Researcher: The target is a DUF3144 domain-containing protein from Pseudomonas: MQTTDTALNSNTANAAALSQRLEAINEHVKASSASPAFKDATLKAGLAYAIFLTELEEGGTAHSEEQIQHLLERTEQHCHLYETEFTNLVKGSSEDE

The starting binder is a nanobody, numbered sequentially along its chain: DVQLVESGGGLVQAGGSLGLSCAASGTDPRYADVGWYRQAPGKQREMVATSFYYGGNIYADSAKGRFTISRDNAKNTVYLQMNSLKPEDTAVYYCNYIHFRRRSLEFNYWGQGTQVTVSS

In silico complex, binder last:
């Protein structure tokens, strides 16, 4: 365990940044012309990750530091995947006019 | 209790293929992200592939084009097909199961690992 206060502050900052990315992703999905099934699944994933981030930001998580880092990484992977792979799909659908 | 059991590891020549399996019990795969990680001696554990429950997959750069993650939710099993194996792929491979609908006490699960050794 390298640091306590600094590690917690970094995790909270990471959680806040990921929360903003996740909110933008969720709004983008809602505005897209993607299938209802894809929208439902993607938004349910976004809710699951948002609950974790909220717990972390509020300082009330039972997760170990290793678990927090792993879950932050997985949350970032979700955001990254959407931003790189599904923004192109959504863009194509959004240009249906 | 959640239990994850990896199988399919072994010794293989460079250029060969292996299929890994991770059988899970005691959890609901409909609400989990599942992934494969590996750890070589003296290195940190690294992600190889992740399958998100909404249907997306992501791969480490070292795995893209060679490895394929898949899952069978009815059998509660996740697979990693590894082709064109290189000596650099030698590691213990772990499956990981993250369940976001569970209370925080039962959230993140790891298997015991299976050894993959790729000889040159």
């Amino acid at each position: 365990m390298q640091t306590t206060d600094t590690a917690l502050n970094s995790n909270t900052a990471n959680a806040a940044a990921l929360s903003q990315r996740l909110e933008a992703i969720n709004e983008h999905v809602k505005a897209s012309s993607a299938s209802p099934a894809f929208k439902d699944a993607t938004l349910k994933a976004g809710l699951a990750y948002a609950i974790f981030l909220t717990e972390l930001e509020e300082g009330g998580t039972a997760h170990s530091e290793e678990q927090i880092q792993h879950l932050l990484e997985r949350t970032e992977q979700h955001c990254h995947l959407y931003e790189t792979e599904f923004t192109n799909l959504v863009k194509g659908s959004s240009e249906d006019e | 209790d959640v239990q994850l059991v990896e199988s399919g590891g072994g010794l293989v020549q460079a250029g060969g293929s292996l299929g890994l399996s991770c059988a899970a019990s005691g959890t609901d795969p409909r609400y989990a992200d599942v992934g494969w990680y590996r750890q070589a001696p003296g290195k940190q554990r690294e992600m190889v592939a992740t399958s998100f429950y909404y249907g997306g997959n992501i791969y480490a750069d070292s795995a893209k084009g060679r490895f394929t993650i898949s899952r069978d939710n009815a059998k509660n099993t996740v697979y990693l097909q590894m082709n064109s194996l290189k000596p650099e792929d030698t590691a213990v491979y772990y499956c990981n199961y993250i369940h976001f609908r569970r209370r925080s006490l039962e959230f993140n699960y790891w298997g015991q690992g299976t050894q993959v050794t790729v000889s040159s």

What is the site like?

Modeller: It is a helical surface. The target's small A41, A45 and A48 lie among larger hydrophobic and aromatic residues such as F38, Y49, L71, L81 and Y82, alongside a polar group of H70, E73, R74, Q77 and H78. The structures and binding outcomes here are all predictions, with no measurements behind them.

Researcher: What does Y54R, in the binder's CDR2, do?

Modeller: The starting design has no reliable placement on the target, so Y54 has no contacts to name. The variant underperforms in silico. Its placement is also uncertain, which leaves the cost of exchanging an aromatic ring for a positive charge unexplained.

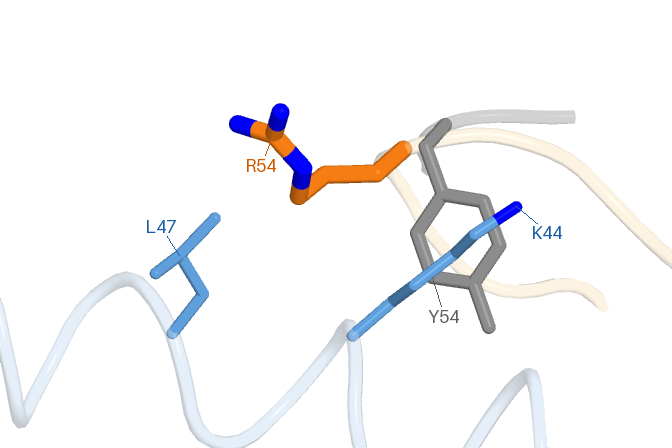
Y54R near target K44 and L47, with the old binder laid onto the new pose, the old side chain gray, the new one orange and target residues blue. Each close-up shows one of several predicted models, with close polar atoms joined by dashes; the text follows the consensus of the predictions, so the two can differ.

Researcher: And lysine at the same position, Y54K?

Modeller: Against the start, where the tyrosine has no defined partners, predicted binding is reduced. Again no dependable pose emerges, so I can say only that neither positive side chain helps here.

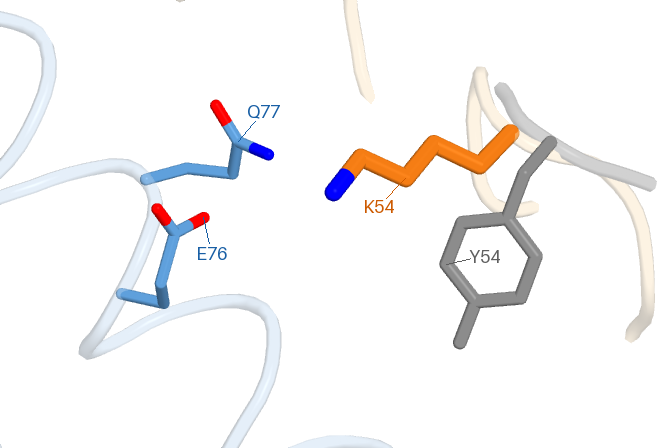
Y54K with target E76 and Q77, the old binder overlaid on the new pose.

Researcher: What about T50Y, Y53A and N57Q together, all in CDR2?

Modeller: None of the original residues has an assignable contact. Computed binding goes down, and the starting design stays. The variant adds one ring, removes another and lengthens an amide, but with its pose unresolved I cannot tell which change matters.

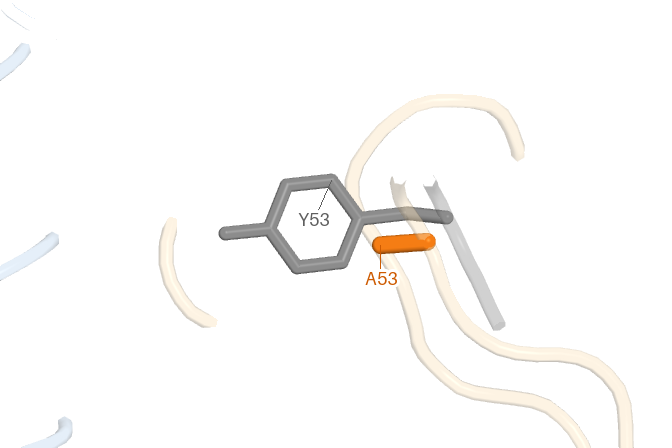
Y53A, with the old binder overlaid on the new pose and no target residue near enough to draw.

Researcher: How does F100I, in CDR3, fare?

Modeller: F100 likewise has no known partners. This substitution is predicted to boost binding, and the variant becomes the best design so far. The nanobody now takes a defined pose, with I100 against target A45, A48 and Y49. A compact, branched side chain may fit this alanine-lined surface better than a phenyl ring.

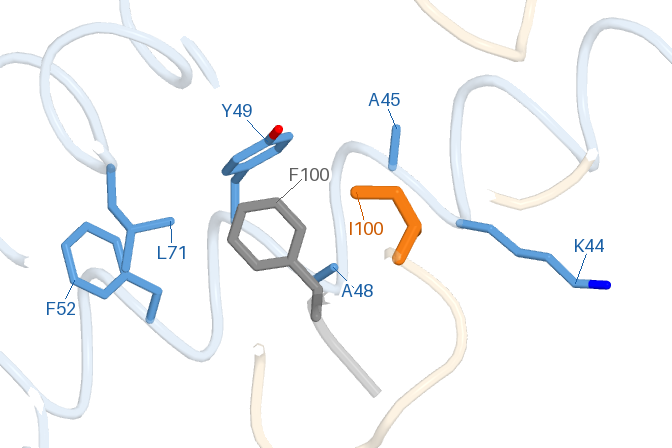
F100I among target K44, A45, A48, Y49, F52 and L71.

Researcher: With I100 kept, what comes of G35A in CDR1, Y54I in CDR2 and R102G in CDR3?

Modeller: Beforehand, G35 grazes target R74, and R102 makes no lasting contact. Y54 lies against target A41, T42, A45, H78 and L81, and hydrogen-bonds to H78. Predicted affinity increases greatly, and all three substitutions are carried forward.

A35 still only grazes R74 and G102 has no steady partner, while I54 nestles against target F38, A41, L81 and Y82. Binder framework Y37 gains packing with target E73 and R74 and a hydrogen bond to E73. Binder T50 and F52 leave R74, and binder Y53 loses its hydrogen bond to the backbone of target A45. A better hydrophobic fit at position 54 is plausible, though no single substitution can take the credit.

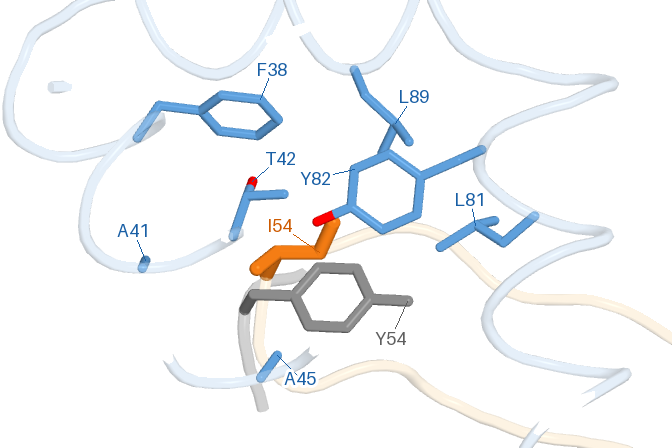
Y54I among target F38, A41, T42, A45, L81, Y82 and L89.

Researcher: What about I58S in CDR2, with I98L and R101K in CDR3?

Modeller: I58 rests on target Q77, H80 and L81, and I98 on Y49 and R74, while R101 has no steady partner. Computed binding goes down sharply. S58 and K101 make no lasting contact, and L98 keeps the old partners and adds target L71. Binder R103 reaches target I51, but Y37 loses its packing with target E73 and R74, and I54 with F38. Replacing the hydrophobic I58 with a small polar serine may contribute to the loss.

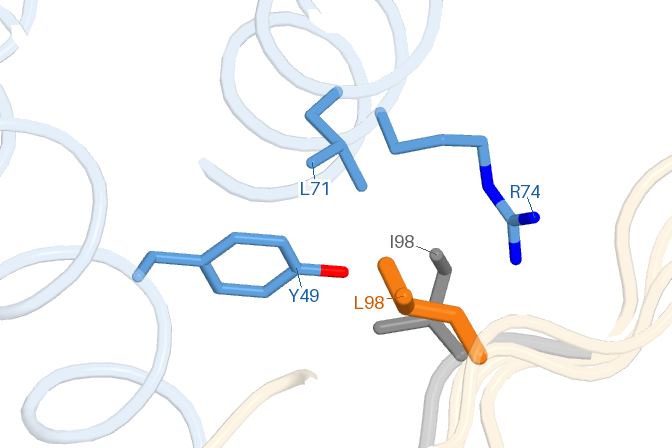
I98L beside target Y49, L71 and R74.

Researcher: And I54L alone?

Modeller: I54 sits against target F38, A41, L81 and Y82. The variant underperforms badly in silico and can no longer be placed reliably. Leucine matches isoleucine in size but branches farther from the backbone, which suggests that shape matters here as well as hydrophobicity.

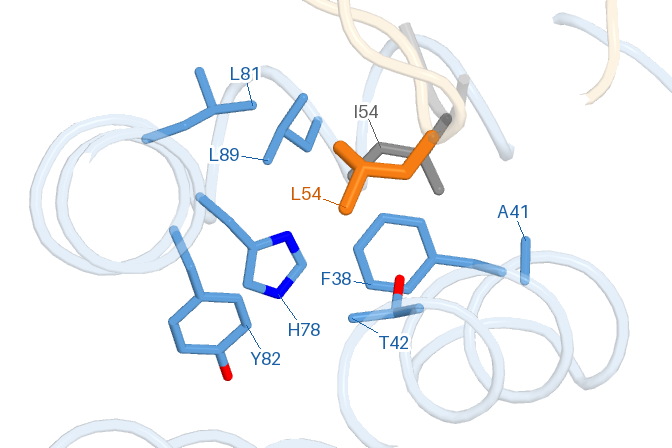
I54L with target F38, A41, T42, H78, L81, Y82 and L89.

Researcher: What happens with G56A in CDR2, plus I98V and N108S in CDR3?

Modeller: G56 brushes target L81, I98 meets Y49 and R74, and N108 leans on L71. Predicted binding is reduced. A56 now packs against L81, V98 trades Y49 for L71, and S108 disengages. Binder R103 and F107 gain packing, but the hydrogen bonds from binder D33 to target Y49 and from binder Y37 to target E73 disappear. The shorter CDR3 side chains may support the surrounding interface less well.

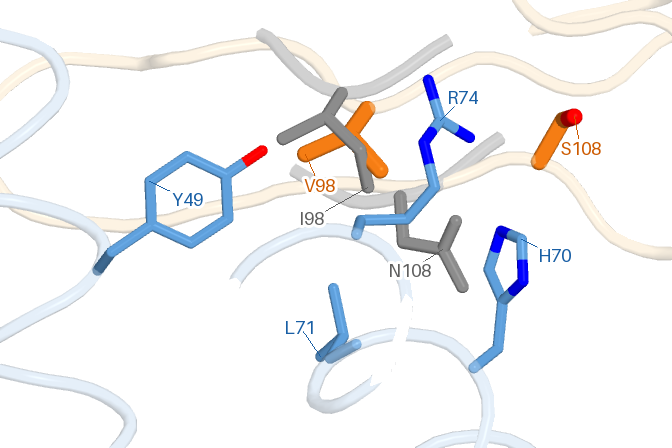
I98V and N108S with target Y49, H70, L71 and R74.

Researcher: How about N108R?

Modeller: In the best design so far, N108 lies against target L71. Predicted affinity decreases steeply, and the pose becomes uncertain. A long, charged side chain is probably hard to accommodate beside that leucine.

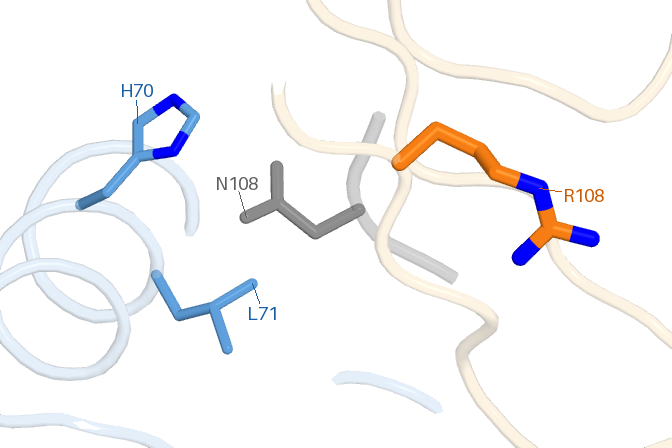
N108R near target H70 and L71.

Researcher: What does G56W do in CDR2?

Modeller: The glycine only skims target L81. Tryptophan is predicted to diminish binding greatly, leaving no trustworthy pose. Since the variant containing A56 keeps a pose, the much bulkier indole may simply lack room.

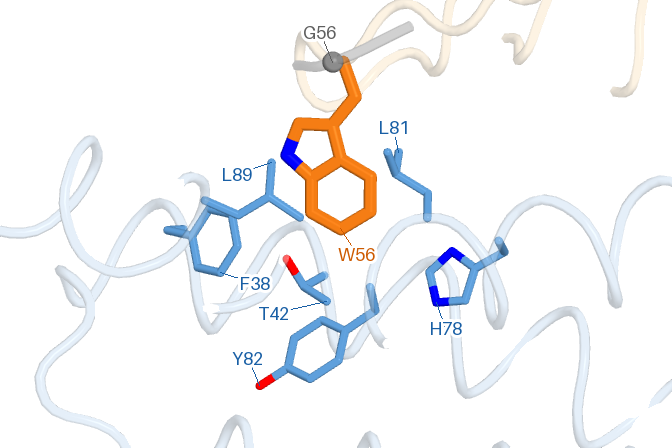
G56W with target F38, T42, H78, L81, Y82 and L89.

Researcher: And D33E, in CDR1?

Modeller: D33 hydrogen-bonds to target Y49 and, through its own backbone, to R74. Computed binding goes down a long way. E33 keeps both bonds, and only the packing of binder Y37 against R74 is lost, so the contacts hardly explain a drop this large. The extra methylene might strain the geometry.

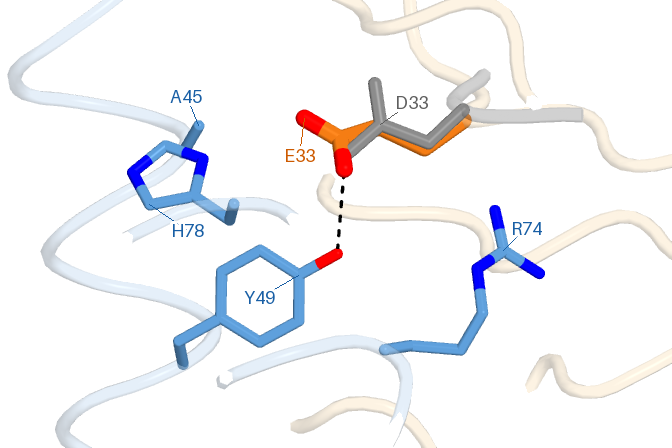
D33E beside target A45, Y49, R74 and H78.

Researcher: What about I54F?

Modeller: The isoleucine occupies the patch formed by target F38, A41, L81 and Y82. Predicted binding is greatly reduced. F54 keeps the first three, loses Y82 and reaches target T42, H78 and F86. Touching more of the target need not mean fitting it better, and a flat ring seems less suited here than isoleucine's branched shape.

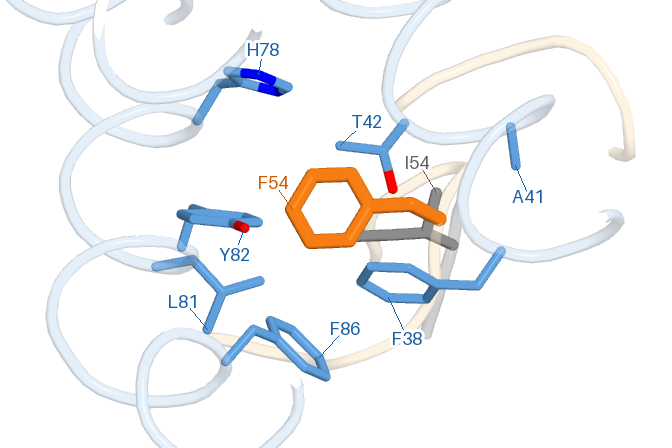
I54F among target F38, A41, T42, H78, L81, Y82 and F86.

Researcher: What does N108S do by itself?

Modeller: N108's partner is target L71. The variant underperforms by a wide margin in silico. Serine makes no steady contact, and although binder I100, R103 and F107 gain packing, Y37, I54 and I98 lose theirs with target R74, F38 and Y49, respectively. Asparagine may help seat the wider interface. The earlier variant containing N108S suffers less, so G56A or I98V may partly compensate there.

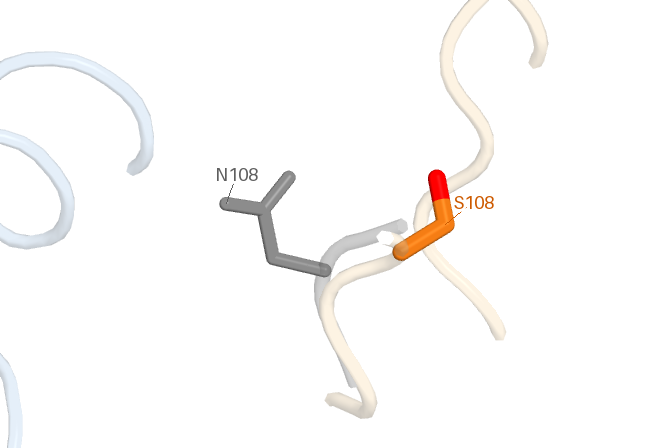
N108S, with the old binder overlaid on the new pose and no target residue near enough to draw.

Researcher: How do Y53F and G55Y in CDR2 fare with I98F in CDR3?

Modeller: Y53 covers target A41 and A45, G55 lightly touches L81, and I98 meets Y49 and R74. Predicted affinity decreases sharply, and no clear pose remains. New rings at positions 55 and 98 could crowd the interface, but I cannot separate that from the loss of Y53's hydroxyl.

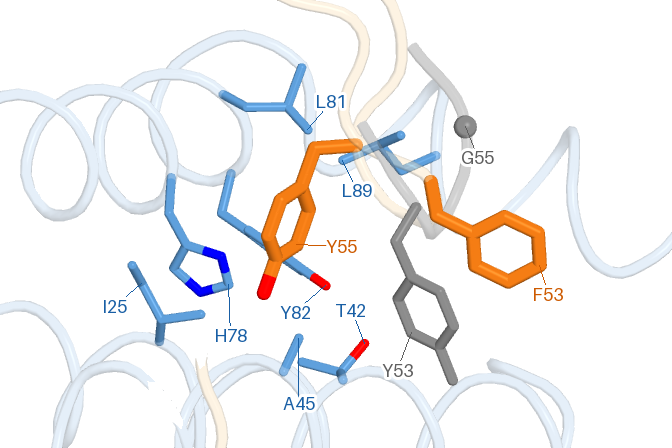
G55Y and Y53F, the variant laid onto the earlier design's pose, with target I25, T42, A45, H78, L81, Y82 and L89.

Researcher: And G55I, I98L and N108G together?

Modeller: G55 skims target L81, I98 rests on Y49 and R74, and N108 on L71. The combination is predicted to diminish binding greatly. I55 packs against target T42 and L81, L98 adds L71, and G108 loses contact. The pose shifts, bringing new contacts such as binder Y31 with target K44, while binder Y37 loses its hold on E73 and R74. Added bulk in one loop and a missing side chain in another may tilt the nanobody.

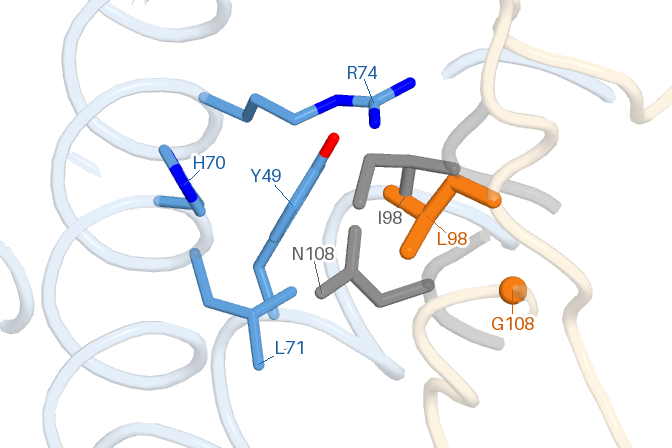
I98L and N108G with target Y49, H70, L71 and R74.

Researcher: What about N57T, in CDR2?

Modeller: N57 makes only glancing contact with target L81. The variant outperforms the best design so far in silico, and the substitution is kept. T57 touches L81 just as lightly, so the contacts do not explain the gain. Threonine's branching might steady the loop.

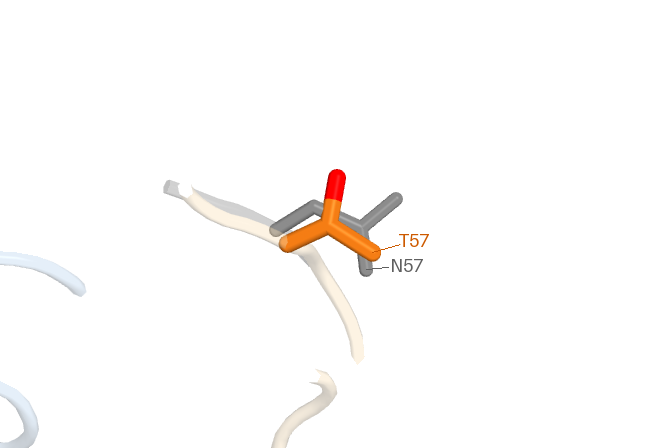
N57T, with no target residue near enough to draw.

Researcher: Which design is best overall?

Modeller: The one carrying G35A, Y54I, N57T, F100I and R102G, whose interface is confidently modelled and whose predicted binding is greatly improved over the start: DVQLVESGGGLVQAGGSLGLSCAASGTDPRYADVAWYRQAPGKQREMVATSFYIGGTIYADSAKGRFTISRDNAKNTVYLQMNSLKPEDTAVYYCNYIHIRGRSLEFNYWGQGTQVTVSS

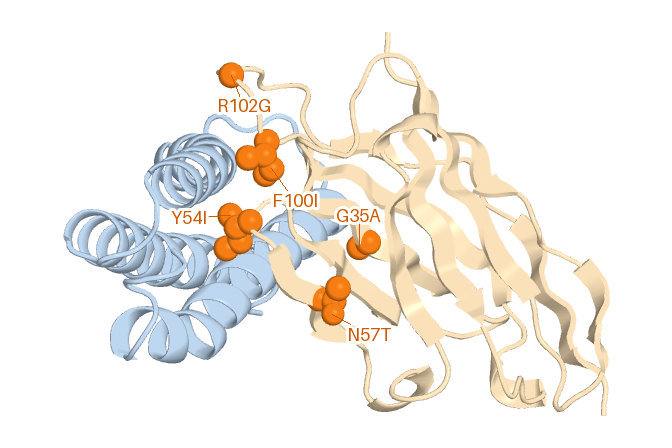
The whole final complex, with the target pale blue, the binder pale orange and side chains that differ from the start as orange spheres.

Researcher: So what does this target want from a binder?

Modeller: The predictions favor closely fitted hydrophobic side chains beside a set of hydrogen bonds. Isoleucine is the best residue tried at binder position 100, which ends up against target K44, A45 and Y49, and at 54, which ends up against A41, T42 and L81. Binder I98 meets target Y49 and R74, and I58 meets Q77. Aromatic residues add packing: binder Y53 on target A41 and A45, binder F52 on Q77, H78 and L81, binder F107 on the target's F52 and L71, and framework W110 on H70.

On the polar side, binder D33 hydrogen-bonds to target Y49 and R74, binder Y37 to E73 and Q77, binder T50 to Q77, and binder N96 to H70 and R74. Many of these supporting residues are never varied alone, so their importance is inferred from the modelled structure.

The predictions also favor the short aspartate at binder position 33, threonine at 57, and asparagine at 108 against target L71. They argue against leucine, phenylalanine or a positive charge at 54, tryptophan at 56, and serine or arginine at 108, and more tentatively against bulk at 55 or replacing I58 or I98. Even conservative substitutions can cost much predicted affinity here, so length and branching deserve as much attention as chemical class.